Substitutions in a minibinder for a histidine kinase-like ATPase domain

The target is a histidine kinase-like ATPase domain-containing protein from Desulfonauticus.

Target sequence: MNLKIFKYNFFLKVSFYADLNCIASVMECVLDFLKGWNIDVSDFKLNLILREALNNAIIHGARLDKKKKILFWLKKEKKRLYFFIRDPGAGFNFLSFGKKPEEFCPRGWGIYLIRHYSSGCRFFYPGNKFLFWVDLEESKKNRL

Starting binder sequence: NEDALMELFLKIVDNKEKYSKKEKKKIAKFFKKIVDILEKLGVNSDLKVFAEMAYYEFKEDLN

Co-folded model of the target and the binder:
Amino acid sequence: MNLKIFKYNFFLKVSFYADLNCIASVMECVLDFLKGWNIDVSDFKLNLILREALNNAIIHGARLDKKKKILFWLKKEKKRLYFFIRDPGAGFNFLSFGKKPEEFCPRGWGIYLIRHYSSGCRFFYPGNKFLFWVDLEESKKNRL
Amino acid sequence: NEDALMELFLKIVDNKEKYSKKEKKKIAKFFKKIVDILEKLGVNSDLKVFAEMAYYEFKEDLN
């Protein structure tokens, strides 16, 4: 399992091959990083939205081509946690982003879920770069 | 416009492998200056985050 990991203050970069088996390792790396910096965010929310974003990049962006790489960045800036994913694909038409997908359009349901559980998200041209963020609540580290 | 600048920064990062070591050093200094300017202005924006990520991308290649 070959992840290329790069860390700075409140900044994590992970580069990995487009293999579904890497997702668990990437998630573990993210959770460890957040714990190491005492960043308090719901593990449920992360497992829901970040796994879905990574799945989309591997399945639809890289088309399961294990020779291609996914680039992932995580950055905390003040009270916001940014997640950025660049896939190696040519992109897609994201003008319908945020609408409920048509029944025969399977790609849209994951992005629709991310939009509803994140604090916001967007694609960058040509559609192979995806950003989402979660706003962090102050004094909400009551874990009991 | 902020969106256009973020697209430009991402395009520069996408083309990272086309730059020489000397060029990468200049690009890293450019992004570092942008980050410093935005911090001085107190701007808490997506643009600063992208400029900082771009800085680290090019700095990584210089190490």
């Amino acid at each position: 399992m070959n992840l290329k990991i790069f860390k700075y203050n409140f900044f994590l970069k992970v580069s990995f091959y487009a293999d579904l088996n890497c997702i668990a390792s990437v998630m573990e790396c993210v959770l460890d990083f957040l714990k190491g910096w005492n960043i308090d965010v719901s593990d449920f929310k992360l497992n829901l939205i970040l796994r879905e974003a990574l799945n989309n990049a591997i399945i639809h962006g890289a088309r399961l081509d294990k020779k291609k790489k996914i680039l992932f960045w995580l950055k905390k800036e003040k009270k916001r946690l940014y997640f950025f994913i660049r896939d190696p694909g040519a992109g897609f038409n994201f003008l319908s982003f945020g609408k409920k997908p048509e029944e025969f359009c399977p790609r849209g349901w994951g992005i629709y879920l991310i939009r509803h559980y994140s604090s916001g998200c967007r694609f960058f041209y040509p559609g192979n770069k995806f950003l989402f963020w979660v706003d962090l609540e102050e004094s909400k580290k009551n874990r009991l | 416009n902020e969106d256009a600048l973020m697209e430009l920064f991402l395009k520069i990062v996408d083309n990272k492998e086309k730059y020489s070591k000397k060029e990468k050093k200049k690009i890293a200094k450019f992004f570092k200056k942008i980050v410093d300017i935005l911090e001085k202005l107190g701007v808490n924006s997506d643009l600063k985050v992208f400029a900082e990520m771009a800085y680290y991308e090019f700095k990584e290649d210089l190490n």

Every structure and binding outcome described here is a computational prediction, not a measurement.

1. Q: What does Glu52Trp+Asn63Trp, in the binder's third helix and at its C-terminus, do to the starting design?
A: Predicted affinity is about the same. The binder has no reliably modelled position on the target with or without the tryptophans, so there are no contacts to compare. The starting design remains the parent sequence, the best so far and the basis for the next design.

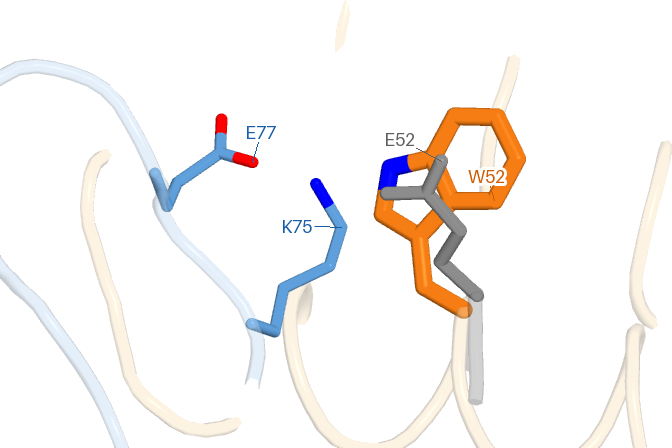
Glu52Trp near target Lys75 and Glu77, with the old side chain in gray, the new one in orange and target residues in blue. Each close-up shows one of several predicted models, with close polar atoms joined by dashes; only those that persist from model to model count as bonds in the text.

2. Q: How does Lys48Met+Phe50Leu, both in helix 3, compare with the parent sequence?
A: Predicted affinity holds level. Removing a charge and an aromatic ring leaves the binding mode unresolved, and neither substitution is kept.

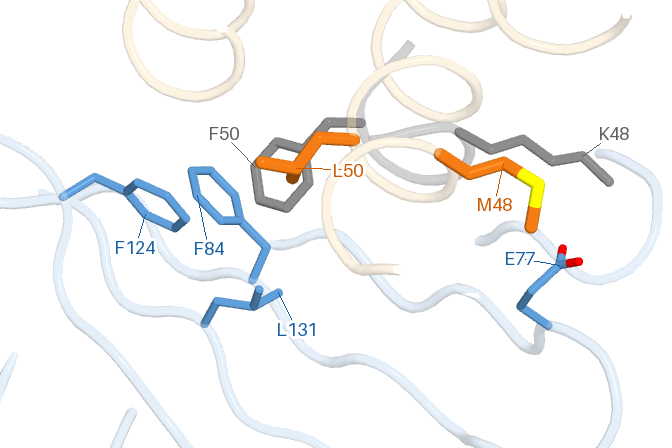
Lys48Met+Phe50Leu with target Glu77, Phe84, Phe124 and Leu131.

3. Q: What follows from Leu10Gln+Asn44Asp, in helix 1 and the loop before helix 3?
A: Predicted affinity falls, and the pair is dropped. Glutamine makes a hydrophobic position polar and aspartate adds a charge, but with placement still uncertain, neither can be singled out.

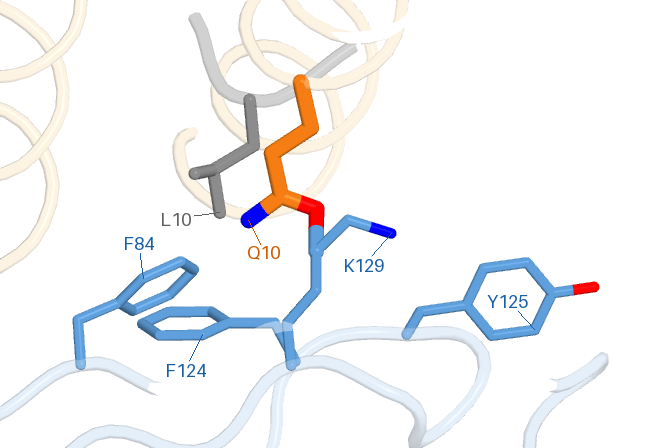
Leu10Gln with target Phe84, Phe124, Tyr125 and Lys129.

4. Q: What is the effect of Val13Phe in helix 1?
A: Predicted affinity is lower, so valine stays. The ring may be too bulky here, though neither version docks reliably enough to show this.

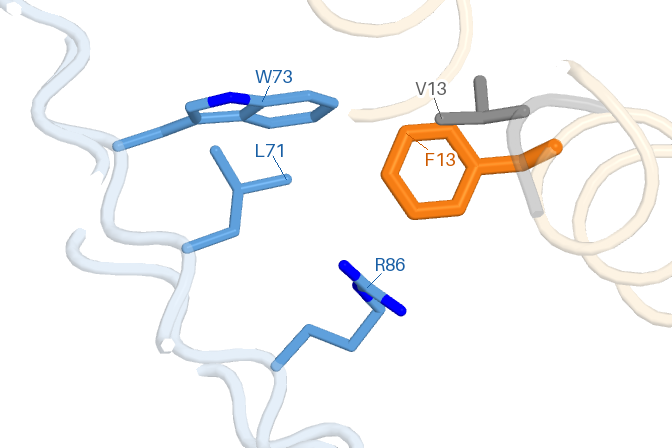
Val13Phe with target Leu71, Trp73 and Arg86.

5. Q: What happens with Glu57Asp in helix 3?
A: Predicted affinity rises, and a defined complex appears against the target's strands. Asp57 lies against target Trp73 and Lys13, forming a salt bridge with the lysine. Since the charge is unchanged, the shorter side chain probably places the carboxylate better. This design becomes the parent sequence.

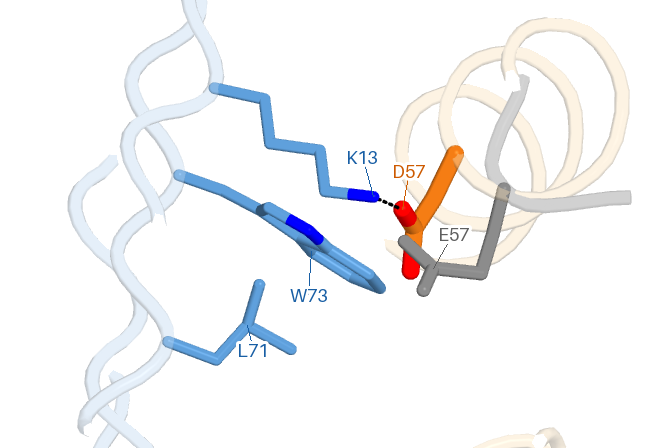
Glu57Asp with target Lys13, Leu71 and Trp73.

6. Q: How does Lys59Leu, late in helix 3, fare?
A: Predicted affinity is higher, and Leu59 is carried forward. Lys59 donates a hydrogen bond to target Tyr8, whereas the leucine makes no lasting contact in this model. The contacts do not explain the gain.

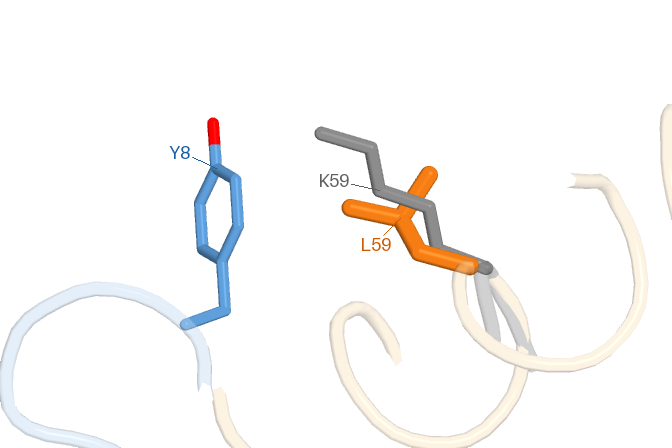
Lys59Leu with target Tyr8.

7. Q: What does Ala54Gln+Glu60Arg do in helix 3?
A: Predicted affinity falls sharply, and the binder loses its defined placement. In the parent sequence, which is retained, Ala54 touches target Trp73, while Glu60 rests against target Phe6 and forms a salt bridge with target Lys13. Glutamine could crowd the tryptophan and arginine could repel the lysine; either or both may be responsible.

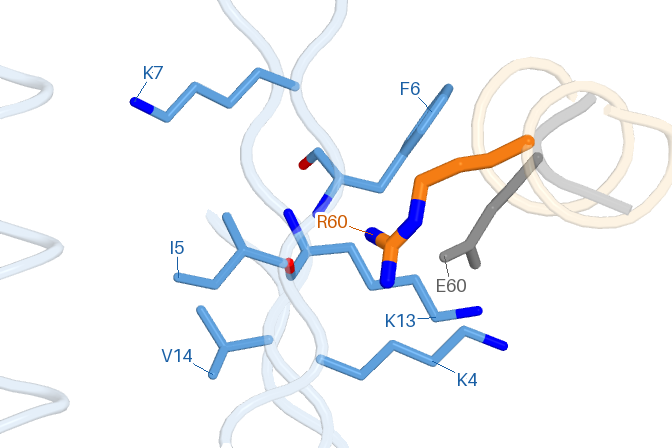
Glu60Arg, with the variant overlaid on the earlier design's pose, near target Lys4, Phe6 and Lys13.

8. Q: What comes of Met53Ile, midway along helix 3?
A: Predicted affinity is far lower, and the docking becomes uncertain. Met53 nestles among target Phe11, Trp73 and Lys75. Isoleucine is also hydrophobic, but it is shorter and branches next to the backbone, so it probably cannot fit the same space. Methionine stays.

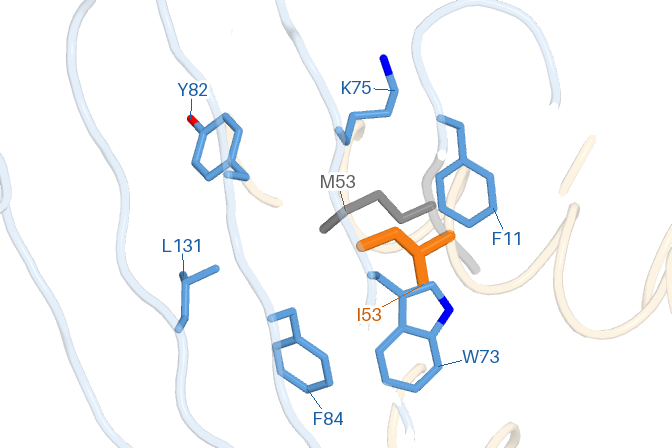
Met53Ile with target Phe11, Trp73, Lys75 and Phe84.

9. Q: How does Leu10Val in helix 1 compare?
A: Predicted affinity falls. Leu10 meets target Phe84, Phe124 and Lys129, and valine loses Phe84, suggesting that leucine's reach matters. Binder Asp46 gains contact and a hydrogen bond with target Tyr82, but the design still trails and is set aside.

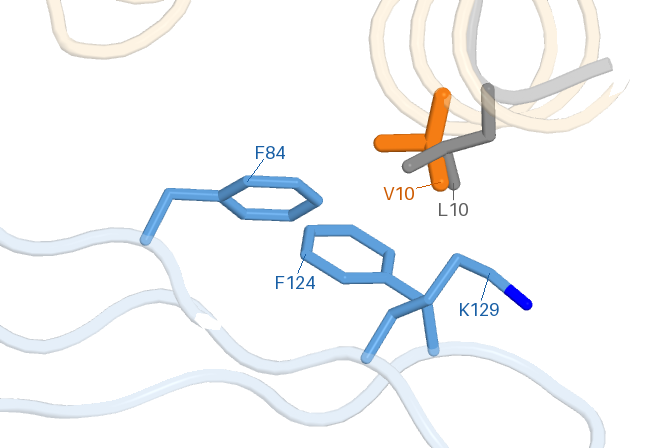
Leu10Val with target Phe84, Phe124 and Lys129.

10. Q: What is the result of Asn44Asp+Asp46Leu, in the loop and at the start of helix 3?
A: Predicted affinity rises, giving a new parent sequence. Asn44 only grazes target Glu77 and Lys78, whereas Asp44 forms a salt bridge with Lys78. Position 46 trades target Trp133 for Tyr82 and keeps Leu131, a largely nonpolar patch that should suit leucine better than a carboxylate. Elsewhere, binder Glu7 gains a hydrogen bond to the backbone of target Tyr125, binder Phe50 reaches target Phe124 and Leu131, and binder Asp14 loses contact with target Lys129. This design cannot divide the credit between its substitutions.

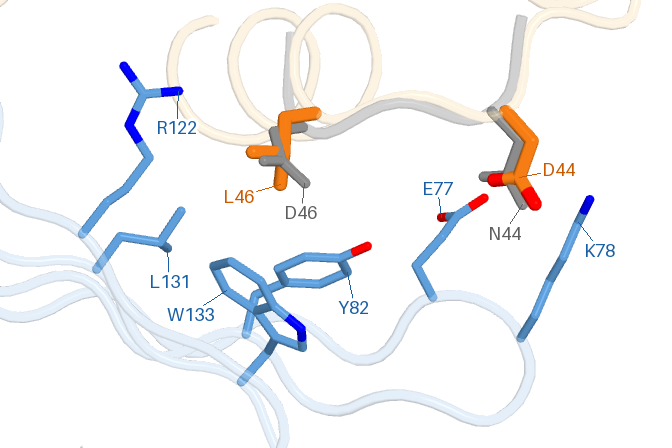
Asn44Asp+Asp46Leu with target Lys78, Tyr82, Leu131 and Trp133.

11. Q: What does Glu7Tyr+Asn63Asp, in helix 1 and at the C-terminus, change?
A: Predicted affinity is essentially unchanged, and the pair is not adopted. Tyr7 leans against target Tyr125, giving up the glutamate's backbone hydrogen bond and its contact with target Phe124. Position 63 loses a marginal contact with target Phe6. Binder Leu46 gains target Trp133, while binder Phe50 loses target Phe124 and Leu131. These changes may be minor or may offset one another.

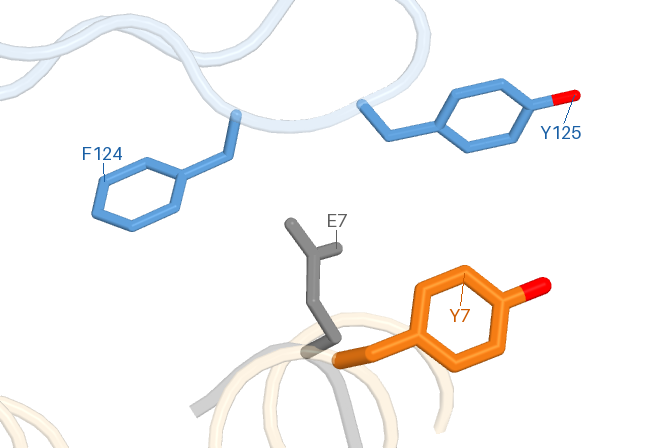
Glu7Tyr with target Phe124 and Tyr125.

12. Q: What happens with Tyr56Asp in helix 3?
A: Predicted affinity falls steeply, so tyrosine stays. Tyr56 lies against target Tyr8, Phe11 and Lys75. Aspartate still touches the aromatic residues and forms a salt bridge with Lys75, but a small charged group probably covers this surface poorly. Binder Lys48 also comes close to the like charge of target Lys78. The Glu7 hydrogen bond and Phe50 contacts fade too, although design 11 tolerates those losses.

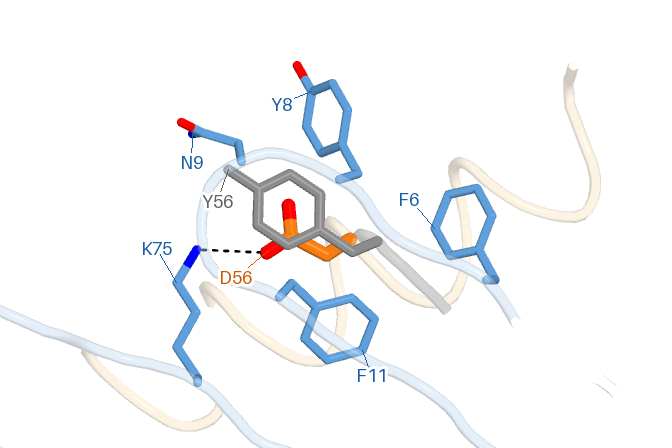
Tyr56Asp with target Tyr8, Phe11 and Lys75.

13. Q: How does Asp44Glu+Lys48Gly, in the loop and helix 3, perform?
A: Predicted affinity is lower, and the parent sequence stands. Glu44 preserves the salt bridge to target Lys78, but Gly48 loses the one Lys48 makes with target Glu77. Glycine also tends to destabilize helices, making it the likelier cause, though it is not tested alone. Binder Glu7, Leu46 and Phe50 shift contacts as in design 12.

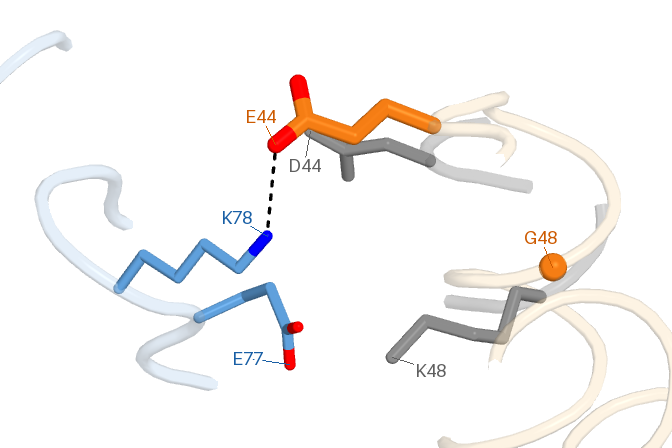
Asp44Glu+Lys48Gly with target Glu77 and Lys78.

14. Q: What follows from Glu23Leu+Phe50Leu, in helices 2 and 3?
A: Predicted affinity is higher, and both substitutions enter the parent sequence. Neither residue at position 23 engages the target. Phe50 touches target Phe84, Phe124 and Leu131, while Leu50 keeps only Phe124. However, binder Leu10 now reaches target Trp73, and binder Leu46 reaches target Trp133. The smaller side chain may let the helices settle better, but Leu23 could contribute too. Phe50Leu brings no gain as part of design 2, where the binder lacks a defined placement.

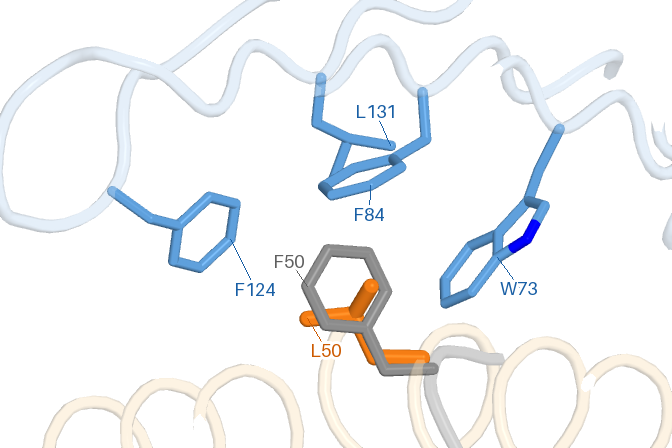
Phe50Leu with target Trp73, Phe84, Phe124 and Leu131.

15. Q: What is the effect of Leu50Lys in helix 3?
A: Predicted affinity is much lower, and leucine is retained. Lys50 touches target Phe84 instead of Phe124. Binder Met53 also gains Phe84, but binder Leu10 and Val13 lose target Trp73. Placing a charge among aromatic rings is probably costly and may displace helix 1.

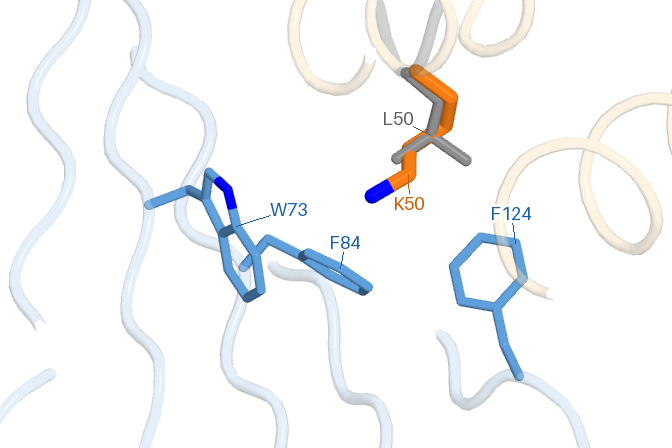
Leu50Lys with target Trp73, Phe84 and Phe124.

16. Q: What does Leu46Ile+Leu59Arg, at opposite ends of helix 3, do?
A: Predicted affinity falls, and both are discarded. Ile46 keeps target Trp133 but loses Tyr82. Leu59 touches target Tyr8 in the current parent sequence, and arginine gives that up. Binder Asp44 moves against target Lys78. Either lost hydrophobic contact could account for the decline.

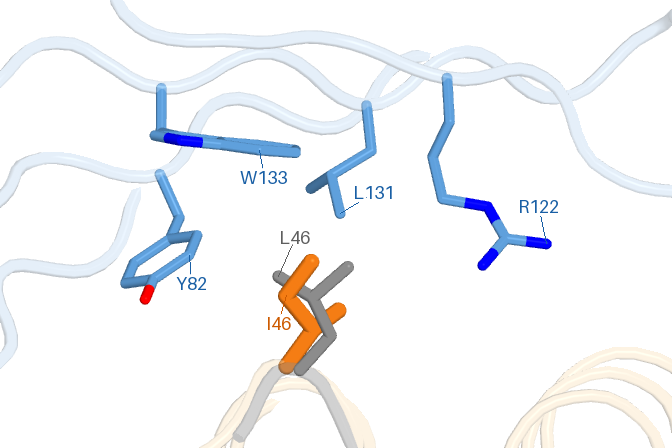
Leu46Ile with target Tyr82, Leu131 and Trp133.

17. Q: How does Asp57Phe+Leu59Tyr in helix 3 fare?
A: Predicted affinity falls a long way, so the parent sequence stays. Phe57 touches target Lys13, Leu71 and Trp73, but cannot make aspartate's salt bridge to Lys13 or its hydrogen bond to Trp73. Position 59 moves from target Tyr8 to Phe6. Binder Asp44, Met53 and Tyr56 gain contacts, while binder Leu10 and Val13 lose Trp73. Losing the polar anchor at 57 is a plausible cause, though Tyr59 may share the blame.

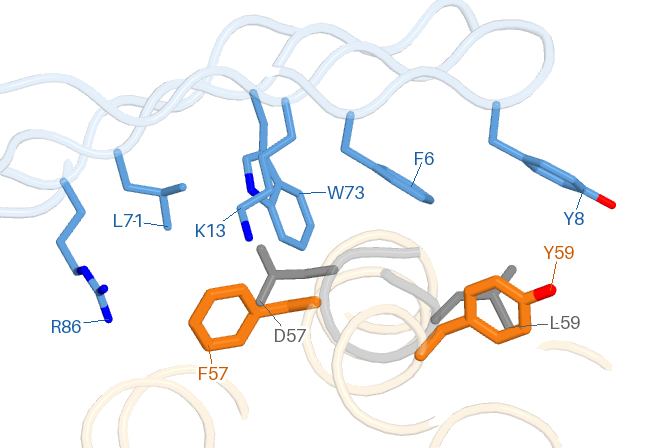
Asp57Phe+Leu59Tyr with target Phe6, Tyr8, Lys13, Leu71 and Trp73.

18. Q: What comes of Asp44Ser in the loop before helix 3?
A: Predicted affinity stays about level, and Asp44 is kept. By now aspartate only brushes target Lys78, as does serine, while binder Glu60 gains a salt bridge with target Lys4. A charge at 44 therefore seems dispensable in this background, hinting that Leu46 matters more in design 10.

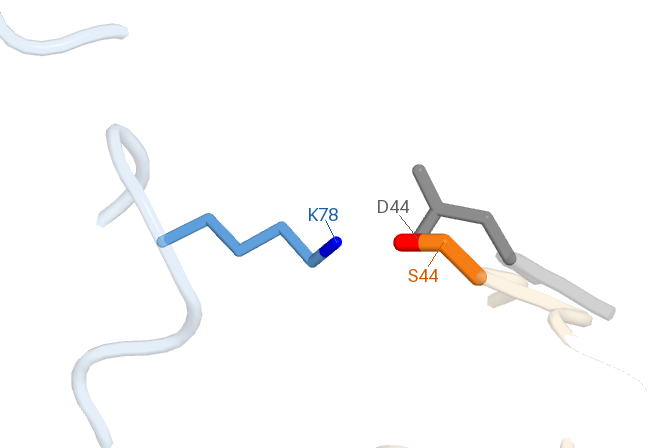
Asp44Ser with target Lys78.

19. Q: What happens with Glu7Val in helix 1?
A: Predicted affinity hardly moves, and the substitution is not kept. Valine still touches target Tyr125 but loses the hydrogen bond to its backbone and the contact with target Phe124. As in design 11, these interactions appear nonessential.

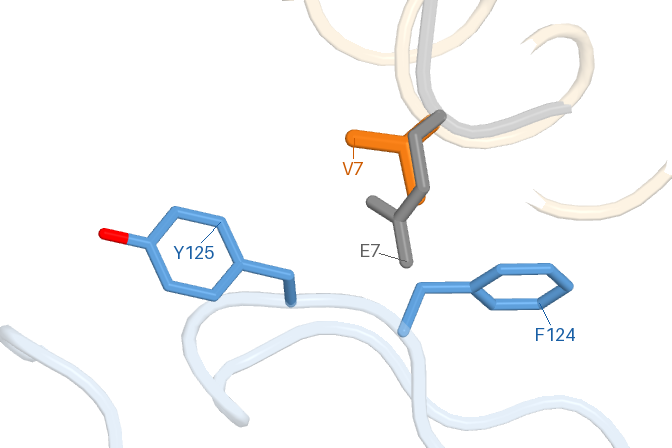
Glu7Val with target Phe124 and Tyr125.

The best overall is design 14, which carries Glu23Leu+Asn44Asp+Asp46Leu+Phe50Leu+Glu57Asp+Lys59Leu. Its predicted affinity is far higher than that of the starting design, and its interface is modelled with confidence.

Final binder sequence: NEDALMELFLKIVDNKEKYSKKLKKKIAKFFKKIVDILEKLGVDSLLKVLAEMAYYDFLEDLN

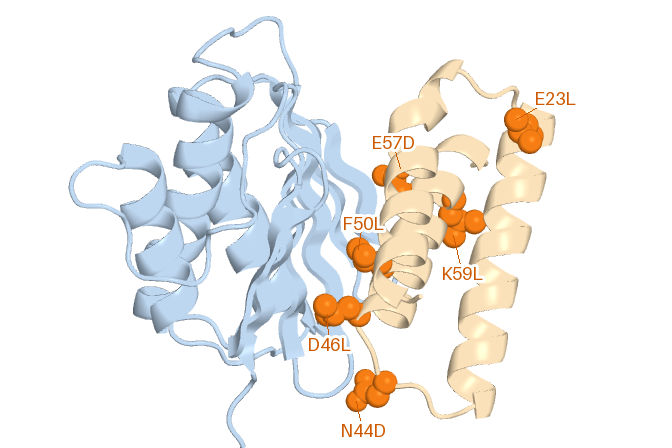
The whole final complex, with the target in pale blue, the binder in pale orange and side chains that differ from the start as orange spheres.

The predictions favor a binder that lays helices 1 and 3 across the target's aromatic-rich strands. They favor flexible methionine at binder position 53, against target Phe11, Trp73 and Lys75, and an aromatic side chain at 56, against target Tyr8 and Phe11. Leucine suits binder position 10, reaching target Trp73, Phe84 and Phe124, and position 50, beside Phe124. It also appears suitable at 46, against target Tyr82 and Trp133, and at 59, beside target Tyr8.

Among the charged contacts, the best supported is a short acidic side chain at binder position 57, engaging target Lys13 and Trp73. Binder Glu60 with target Lys13 and binder Lys48 with target Glu77 look worth keeping, though both are varied only alongside other substitutions. Binder Asp3 with target Arg122, Asp14 with target Arg86 and Lys129, and Glu52 with target Lys75 add salt bridges whose value is not established. Binder positions 7 and 44 tolerate change.

The predictions disfavor a charge at binder position 50 or 56, and shorter, beta-branched side chains at 10 or 53. Less certainly, they warn against bulk at 13, 54 or 57, glycine at 48 and a positive charge at 60.